# Sequence variants of a minibinder for aspartate/glutamate leucyltransferase

The target is a bacterial aspartate/glutamate leucyltransferase.

Target sequence: MMRFHTTELYPCSYLPSKLARSQIAIPDHLIDTPTYAQLIRKGFRRSGSFVYRPNCEQCEACIPVRIIVDQFKANRAQRRVWKRHQHLAATQHQLHYHPDHYRLYRRYQAKRHAHGGMDYDNRDQYSNFLLQSNVDSRLITFHEHHHLRMISIIDQLPDGLSSVYTFFDPDVLNASFGTYNILWQIEQCRINQLPYLYLGYWIGENRKMCYKANFQPLQSLVNGQWQAFNQHSSS

Starting binder sequence: NDEDDELESDANLQMANMYLAMVMAIIKVARENNDRTMKKTLEYMVEKMKYLAERTKSPKFAAMIKKAYLKAKKLVDEYVAELAQ

Modelled complex:
Amino acid sequence: MMRFHTTELYPCSYLPSKLARSQIAIPDHLIDTPTYAQLIRKGFRRSGSFVYRPNCEQCEACIPVRIIVDQFKANRAQRRVWKRHQHLAATQHQLHYHPDHYRLYRRYQAKRHAHGGMDYDNRDQYSNFLLQSNVDSRLITFHEHHHLRMISIIDQLPDGLSSVYTFFDPDVLNASFGTYNILWQIEQCRINQLPYLYLGYWIGENRKMCYKANFQPLQSLVNGQWQAFNQHSSS
Amino acid sequence: NDEDDELESDANLQMANMYLAMVMAIIKVARENNDRTMKKTLEYMVEKMKYLAERTKSPKFAAMIKKAYLKAKKLVDEYVAELAQ
Repeated sequence: MMRFHTTELYPCSYLPSKLARSQIAIPDHLIDTPTYAQLIRKGFRRSGSFVYRPNCEQCEACIPVRIIVDQFKANRAQRRVWKRHQHLAATQHQLHYHPDHYRLYRRYQAKRHAHGGMDYDNRDQYSNFLLQSNVDSRLITFHEHHHLRMISIIDQLPDGLSSVYTFFDPDVLNASFGTYNILWQIEQCRINQLPYLYLGYWIGENRKMCYKANFQPLQSLVNGQWQAFNQHSSS
Repeated sequence: NDEDDELESDANLQMANMYLAMVMAIIKVARENNDRTMKKTLEYMVEKMKYLAERTKSPKFAAMIKKAYLKAKKLVDEYVAELAQ
């Protein structure tokens, strides 16, 4: 019933001399949590209900990565971020619309993507791109007293969590909320005895994609096998 | 922070190129199988490409994304019109 379709070749934006190709799993309504858990281990990701992966022979720019939770060891900078934010009250919600969540999203988008053409009513885009899922997805709010500071969207899988999207209060300077988000998800995996936190793709030629590589140890999916992450293999 | 903007712009272009290729593949298969159920999926992809073009700061990458978006939108609009008949 579920089928895999391969795209035609298209230009790889990361490696201009190379061609990319992708696989899509169709139909999307057949991809429930157990099915997606198998697919994410094979390098698939979701965008809403849509599940795809890179399928390139020449371009290895997008490498799936995951954290080995029981071996994770925070570095000094990460421990400082944890101490700073561990007081935030985390609350789990269903993946549903709430006006306060949307207001934070708008502030985040306006400040981070400066001067962007903000439509006055982007509520439909917000709901369509962040709140659609055929898998067991949760929305986590992080409050400092009555102030909503961060929202994280995660997928709950039999072998771990997948970090999907995060947005936060842009007015708290030097907060490193993105780092705290990942540390919090690692701790949730540890508490629930889940072995992995899936972080999507590492972009092999971008030496500045460092925040994912800072969470050690990582595994990367190479030639169908999860193996120790090697920062030097992509040069 | 120009390097971070360039990285995000490059990732957005990769995603837009992938979505255009997927739109073309889905339409081809849908026509071949007389599958009339893909309208919402195709419209989602076109809307996502528009979103990527609007949020990409690099003018060079934003223009490339917009070009891909307009091609995908034309293909999907034509296909949706076929379904209405």

Every structure and every shift in binding described here comes from computation, not from measurement.

## R55Q

This change in the binder's second helix is predicted to be tolerated. The arginine only grazes target H113, whereas glutamine rests against it, forms a backbone hydrogen bond to it and also hydrogen-bonds to target Q109. Nearby, binder K48 gains a hydrogen bond while Y44 and Y51 lose theirs, so gains and losses may cancel. The starting design remains the parent sequence.

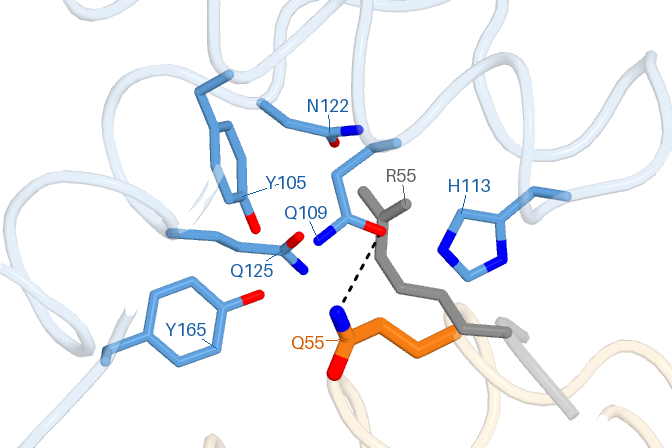
R55Q, with the old side chain in gray, the new one in orange and target residues, including Q109, H113 and Q125, in blue. Dashes in these pictures mark polar contacts in a single prediction; the text goes by what most predictions agree on, which may be fewer bonds.

## K28E

Reversing this charge in the first helix is predicted to be severely damaging. Binder K28 has no lasting contact with the target, yet the variant cannot be placed reliably, so the contacts do not explain the result. Repulsion from nearby target E8 is one possibility. The lysine stays.

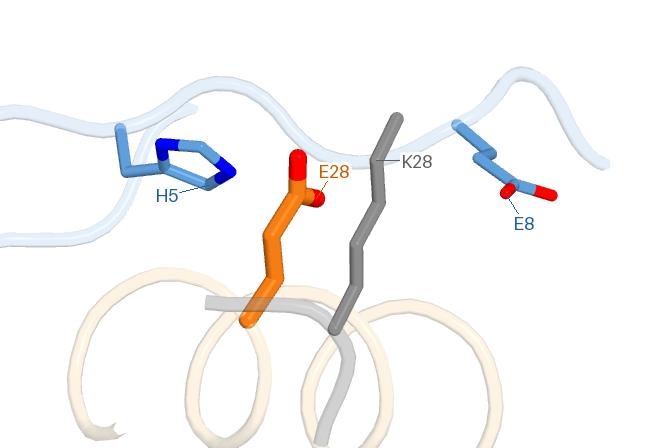
K28E beside target H5 and E8.

## I26T

I26T is predicted to be highly damaging and is dropped. Binder I26, in the first helix, lightly brushes target I24 and I26, and with threonine no dependable complex emerges. A smaller, polar side chain probably suits these nonpolar strand residues poorly, and it could also weaken the binder's own fold.

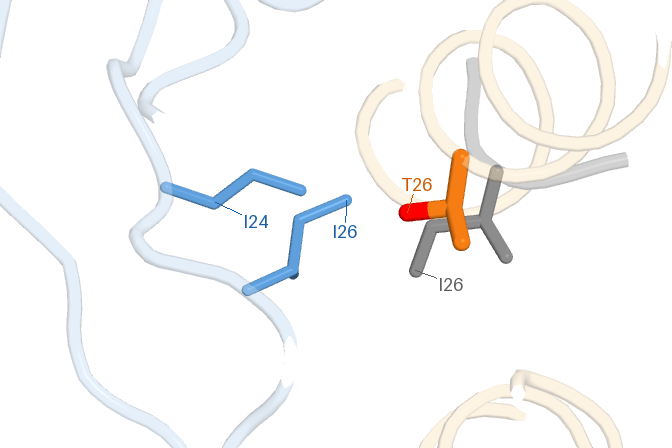
The binder's I26T change with target I24 and I26.

## A21L

Leucine at this first-helix position is predicted to be damaging. Binder A21 sits against target T7 and Y10. Leucine keeps both and also reaches target S22, I24 and F50, but the binder now lies differently on the target. The extra bulk probably does not fit the original arrangement, so touching more residues need not mean a better fit. Alanine is retained.

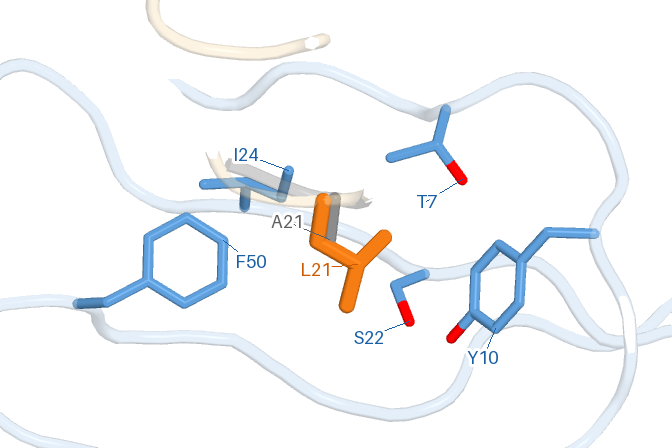
A21L among target T7, Y10, S22, I24 and F50, with the old binder superimposed on the new pose.

## L13F

The prediction for L13F is strongly damaging. Binder L13, in the first helix, leans on S13 in a target loop, while the phenylalanine variant has no well-defined binding position. A rigid aromatic ring may be too bulky to lie against this loop. The parent sequence keeps leucine.

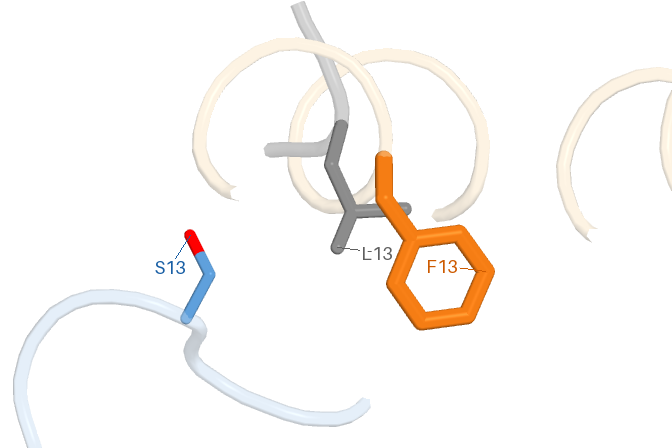
L13F next to target S13.

## D10K/E54Q

Together, these changes are predicted to be advantageous. In the first helix, binder K10 keeps the backbone hydrogen bond to target S13, gives up aspartate's other contacts with that serine and lies against target Y14. Lysine's long hydrocarbon stem is a reasonable partner for an aromatic ring.

In the second helix, binder Q54 just reaches target H113 and Q125, where glutamate had no regular partner. A salt bridge also appears between binder D35 and target R3. Neither change is tested alone, so the credit belongs to the pair, and both enter the parent sequence.

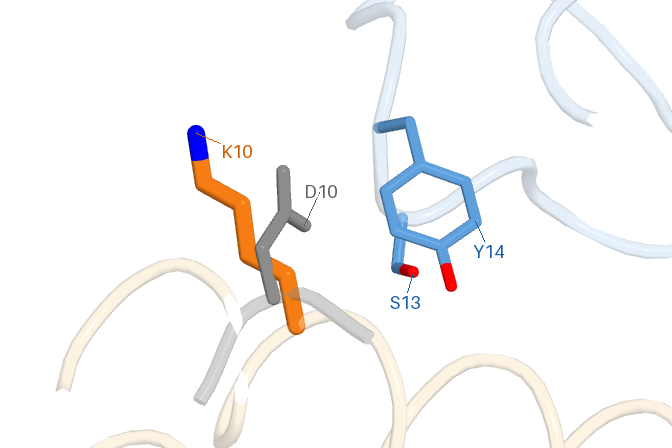
D10K with target S13 and Y14.

## A21I/R55I

This pair is predicted to be very damaging and is set aside. In the parent sequence, A21 nestles against target T7 and Y10, while R55 touches target H113 and forms a salt bridge with target D121. The variant yields no trustworthy complex. Isoleucine may crowd position 21, as leucine seems to, and it removes the charge at 55, but the two effects cannot be separated.

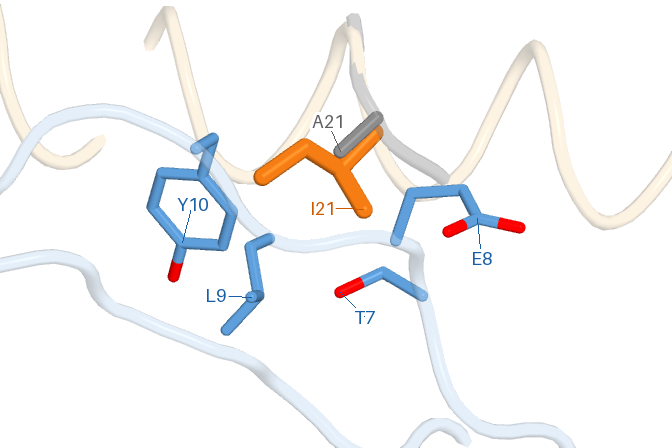
A21I near target T7, E8, L9 and Y10, with the variant superimposed on the earlier design's pose.

## V29I/M45R

V29I/M45R is also predicted to be severely damaging. Binder V29, in the first helix, normally meets target H5, and M45, in the second, meets target F50. With both replaced, the binder's placement becomes uncertain. Burying a charge beside F50 is a plausible cost, although the larger residue at 29 could also contribute. Neither change is kept.

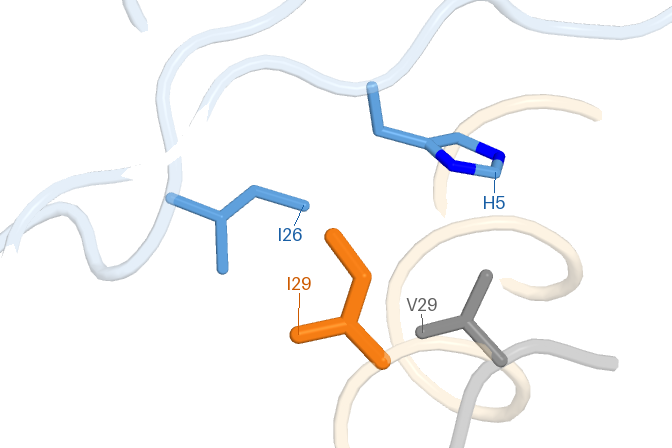
V29I alongside target H5 and I26.

## M24K

Lysine at this first-helix position is predicted to be advantageous. Binder M24 has no consistent partner on the target, but K24 forms a salt bridge with E8 in a target loop. Pairing these opposite charges probably explains the gain. Contacts also shift elsewhere: binder M38 meets target P27 and binder T41 engages target D28 and F50, while the salt bridge to target R3 is among the losses. M24K joins the parent sequence.

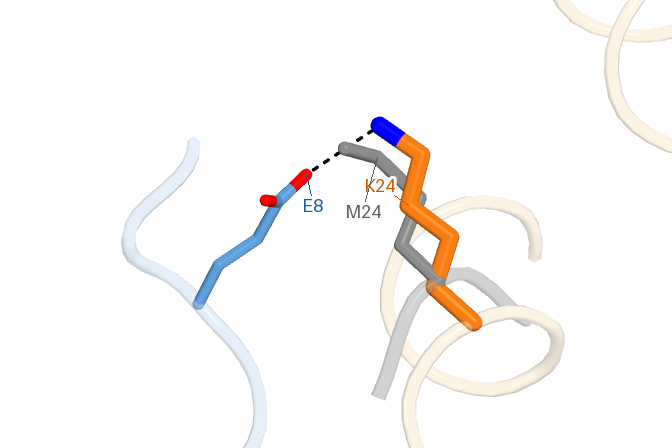
M24K and target E8.

## M18F/E47P

This combination is predicted to be strongly damaging and is discarded. In the first helix, F18 keeps methionine's contacts with target Y10 and Y52 and adds target S22. In the second, P47 loses glutamate's hydrogen bond to target Q125 and its contact with target F129, and nearby binder Y44 lets go of target S47 and F50. Proline lacks the backbone hydrogen that a helix needs, so local distortion is a likely cause, though M18F may share the blame.

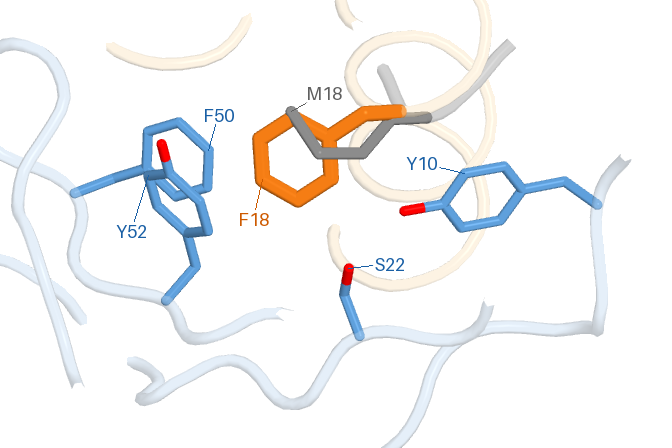
M18F surrounded by target Y10, S22, F50 and Y52.

## Y51K

Replacing this second-helix tyrosine is predicted to be damaging. Binder Y51 lies against target F129. Lysine still touches that ring and adds a salt bridge to target D121, while several first-helix contacts rearrange. The new charge pair apparently cannot replace what a broad aromatic side chain provides, so Y51 stays.

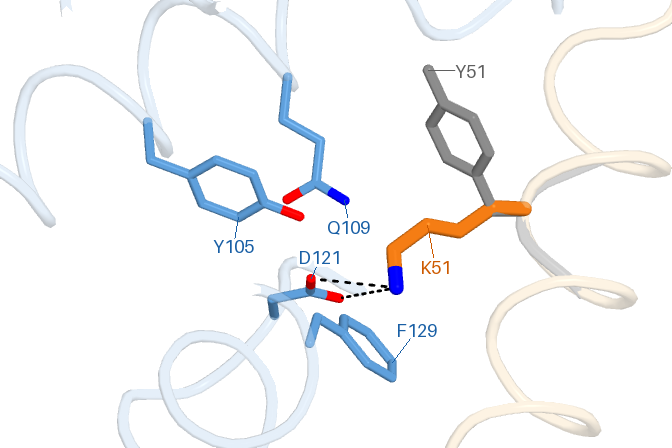
Y51K with target Y105, Q109, D121 and F129, the old binder overlaid on the new pose.

## E47A/Y51R

The two changes are predicted to be damaging in combination. Binder A47 loses glutamate's contacts with target Q125 and F129. Binder R51 stays against F129, forms a salt bridge with target D121 and hydrogen-bonds to the backbone of Q125. As with lysine, a positive charge may be a poor trade for the ring at 51, although the shortened residue at 47 clouds the comparison. The parent sequence is unchanged.

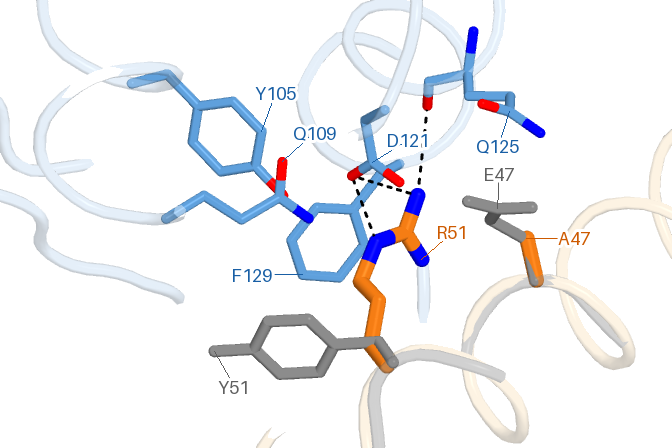
E47A/Y51R near target D121, Q125 and F129, the old binder overlaid on the new pose.

## M38Q

M38Q is predicted to be tolerated, with no clear gain. Methionine, at the start of the binder's second helix, rests on target I26 and P27, whereas glutamine only skims these and target D28. This nonpolar contact therefore seems dispensable. The change is not carried forward.

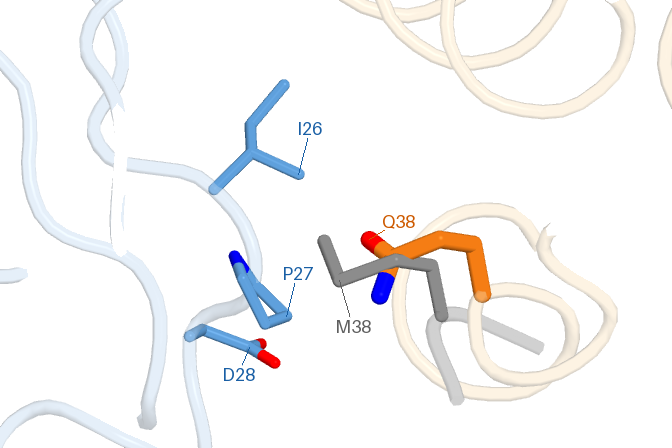
M38Q by target I26, P27 and D28.

## A25V

Moving from alanine to valine in the first helix is predicted to be advantageous. Both side chains touch target T7, and the only difference elsewhere is a lost hydrogen bond between binder E47 and target Q125, so the contacts offer no clear explanation. Valine may simply fill the space beside T7 more completely. This variant becomes the parent sequence.

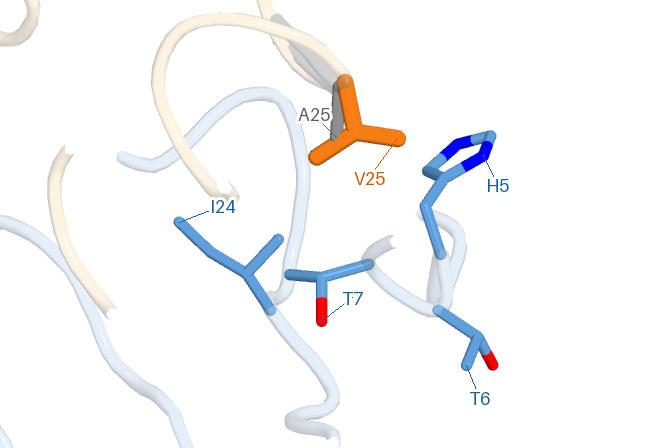
A25V with target H5, T6, T7 and I24.

## E8Q

Removing this first-helix charge is predicted to be tolerated. Binder E8 forms salt bridges with target R112 and K208, and glutamine holds on to neither. These bridges may be worth little because water competes well for exposed charges. With no advantage to the change, the parent sequence keeps glutamate.

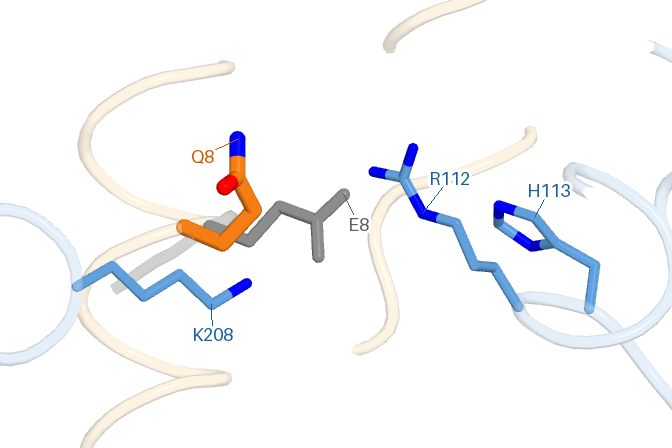
The binder's E8Q change near target R112, H113 and K208.

## M18I

The prediction for M18I is neutral. Like methionine, isoleucine sits against target Y10 and Y52, and some neighbouring first-helix contacts are exchanged for others. Either of these similarly sized nonpolar side chains seems able to cover the two rings. Methionine is retained.

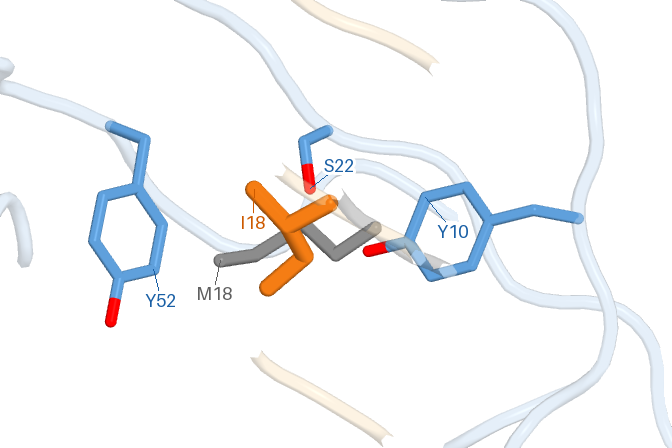
M18I beside target Y10, S22 and Y52.

## V25L

A further increase in size at binder position 25 is predicted to be tolerated. Leucine keeps valine's contact with target T7 and extends to target H5 and T6, but binder K24 and T41 lose close packing with target E8 and D28, respectively. There appears to be room here, though no net reward for growing beyond valine, which stays.

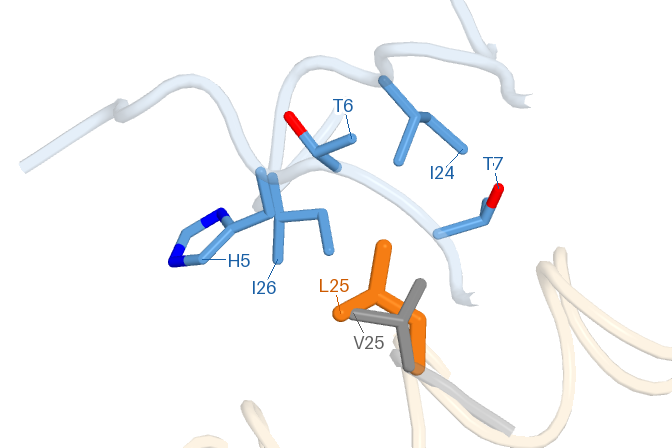
V25L among target H5, T6, T7, I24 and I26.

## L7E

L7E is predicted to leave binding about the same. Near the start of the first helix, leucine rests on target N206, while glutamate only brushes target E205 and N206. Binder A11 also loses its contact with target Y14. This edge of the interface seems to contribute little, and the change is not adopted.

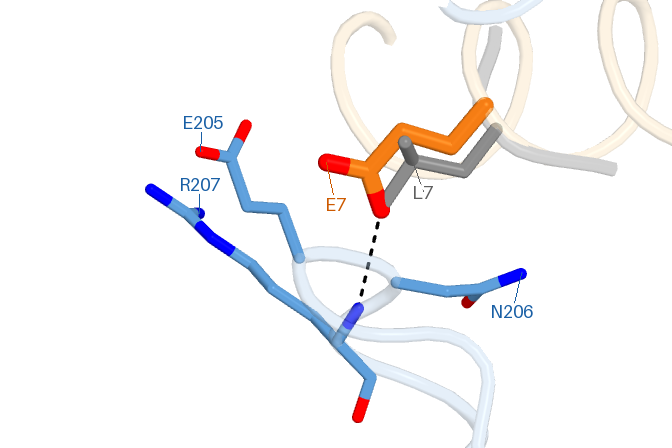
L7E next to target E205, N206 and R207.

## D10K/M24K/A25V/E54Q

The best design overall carries these four changes and is predicted to bind far better than the starting design.

Final sequence: NDEDDELESKANLQMANMYLAMVKVIIKVARENNDRTMKKTLEYMVEKMKYLAQRTKSPKFAAMIKKAYLKAKKLVDEYVAELAQ

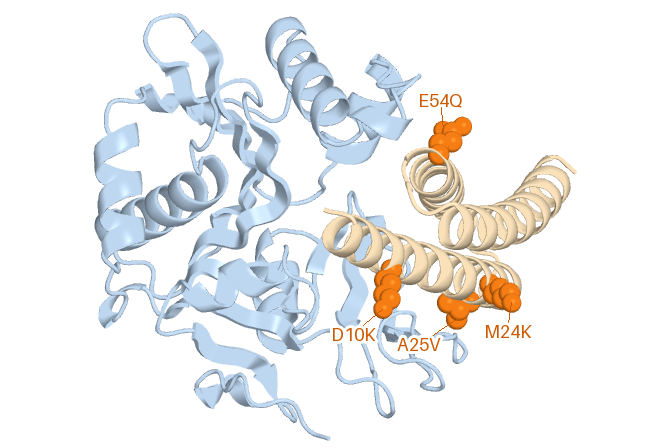
The whole final complex, with the target in pale blue, the binder in pale orange and the side chains changed by D10K/M24K/A25V/E54Q as orange spheres.

## What this target wants from a binder

The predictions favor two helices that cover the target's aromatic and nonpolar residues. Along the first, binder K10, L13 and Q14 hold the target loop at S13 and Y14, while binder M18 and M22 between them cover target Y10, I24, F50 and Y52. Along the second, binder Y44 and M45 meet target F50, and binder Y44, E47, K48 and Y51 gather around target F129. Several of these positions are never varied, so their roles rest on the modelled structure alone.

Side-chain size appears to matter most along the binder's first helix. The favored choices are leucine at 13, methionine or isoleucine at 18, a small alanine at 21, valine or leucine at 25 and a nonpolar isoleucine at 26. The predictions also favor lysine at 24, opposite target E8, and K10 together with Q54. Binder positions 7, 8, 38 and 55 each accept a polar replacement with little effect.

The predictions argue against extra bulk at binder positions 13 and 21, threonine at 26, a negative charge at 28 and a positive charge in place of the ring at 51. Arginine at 45 and proline at 47 also look risky, though each appears only alongside another change. A new salt bridge seems most useful when it comes from an otherwise idle position and leaves the aromatic packing intact.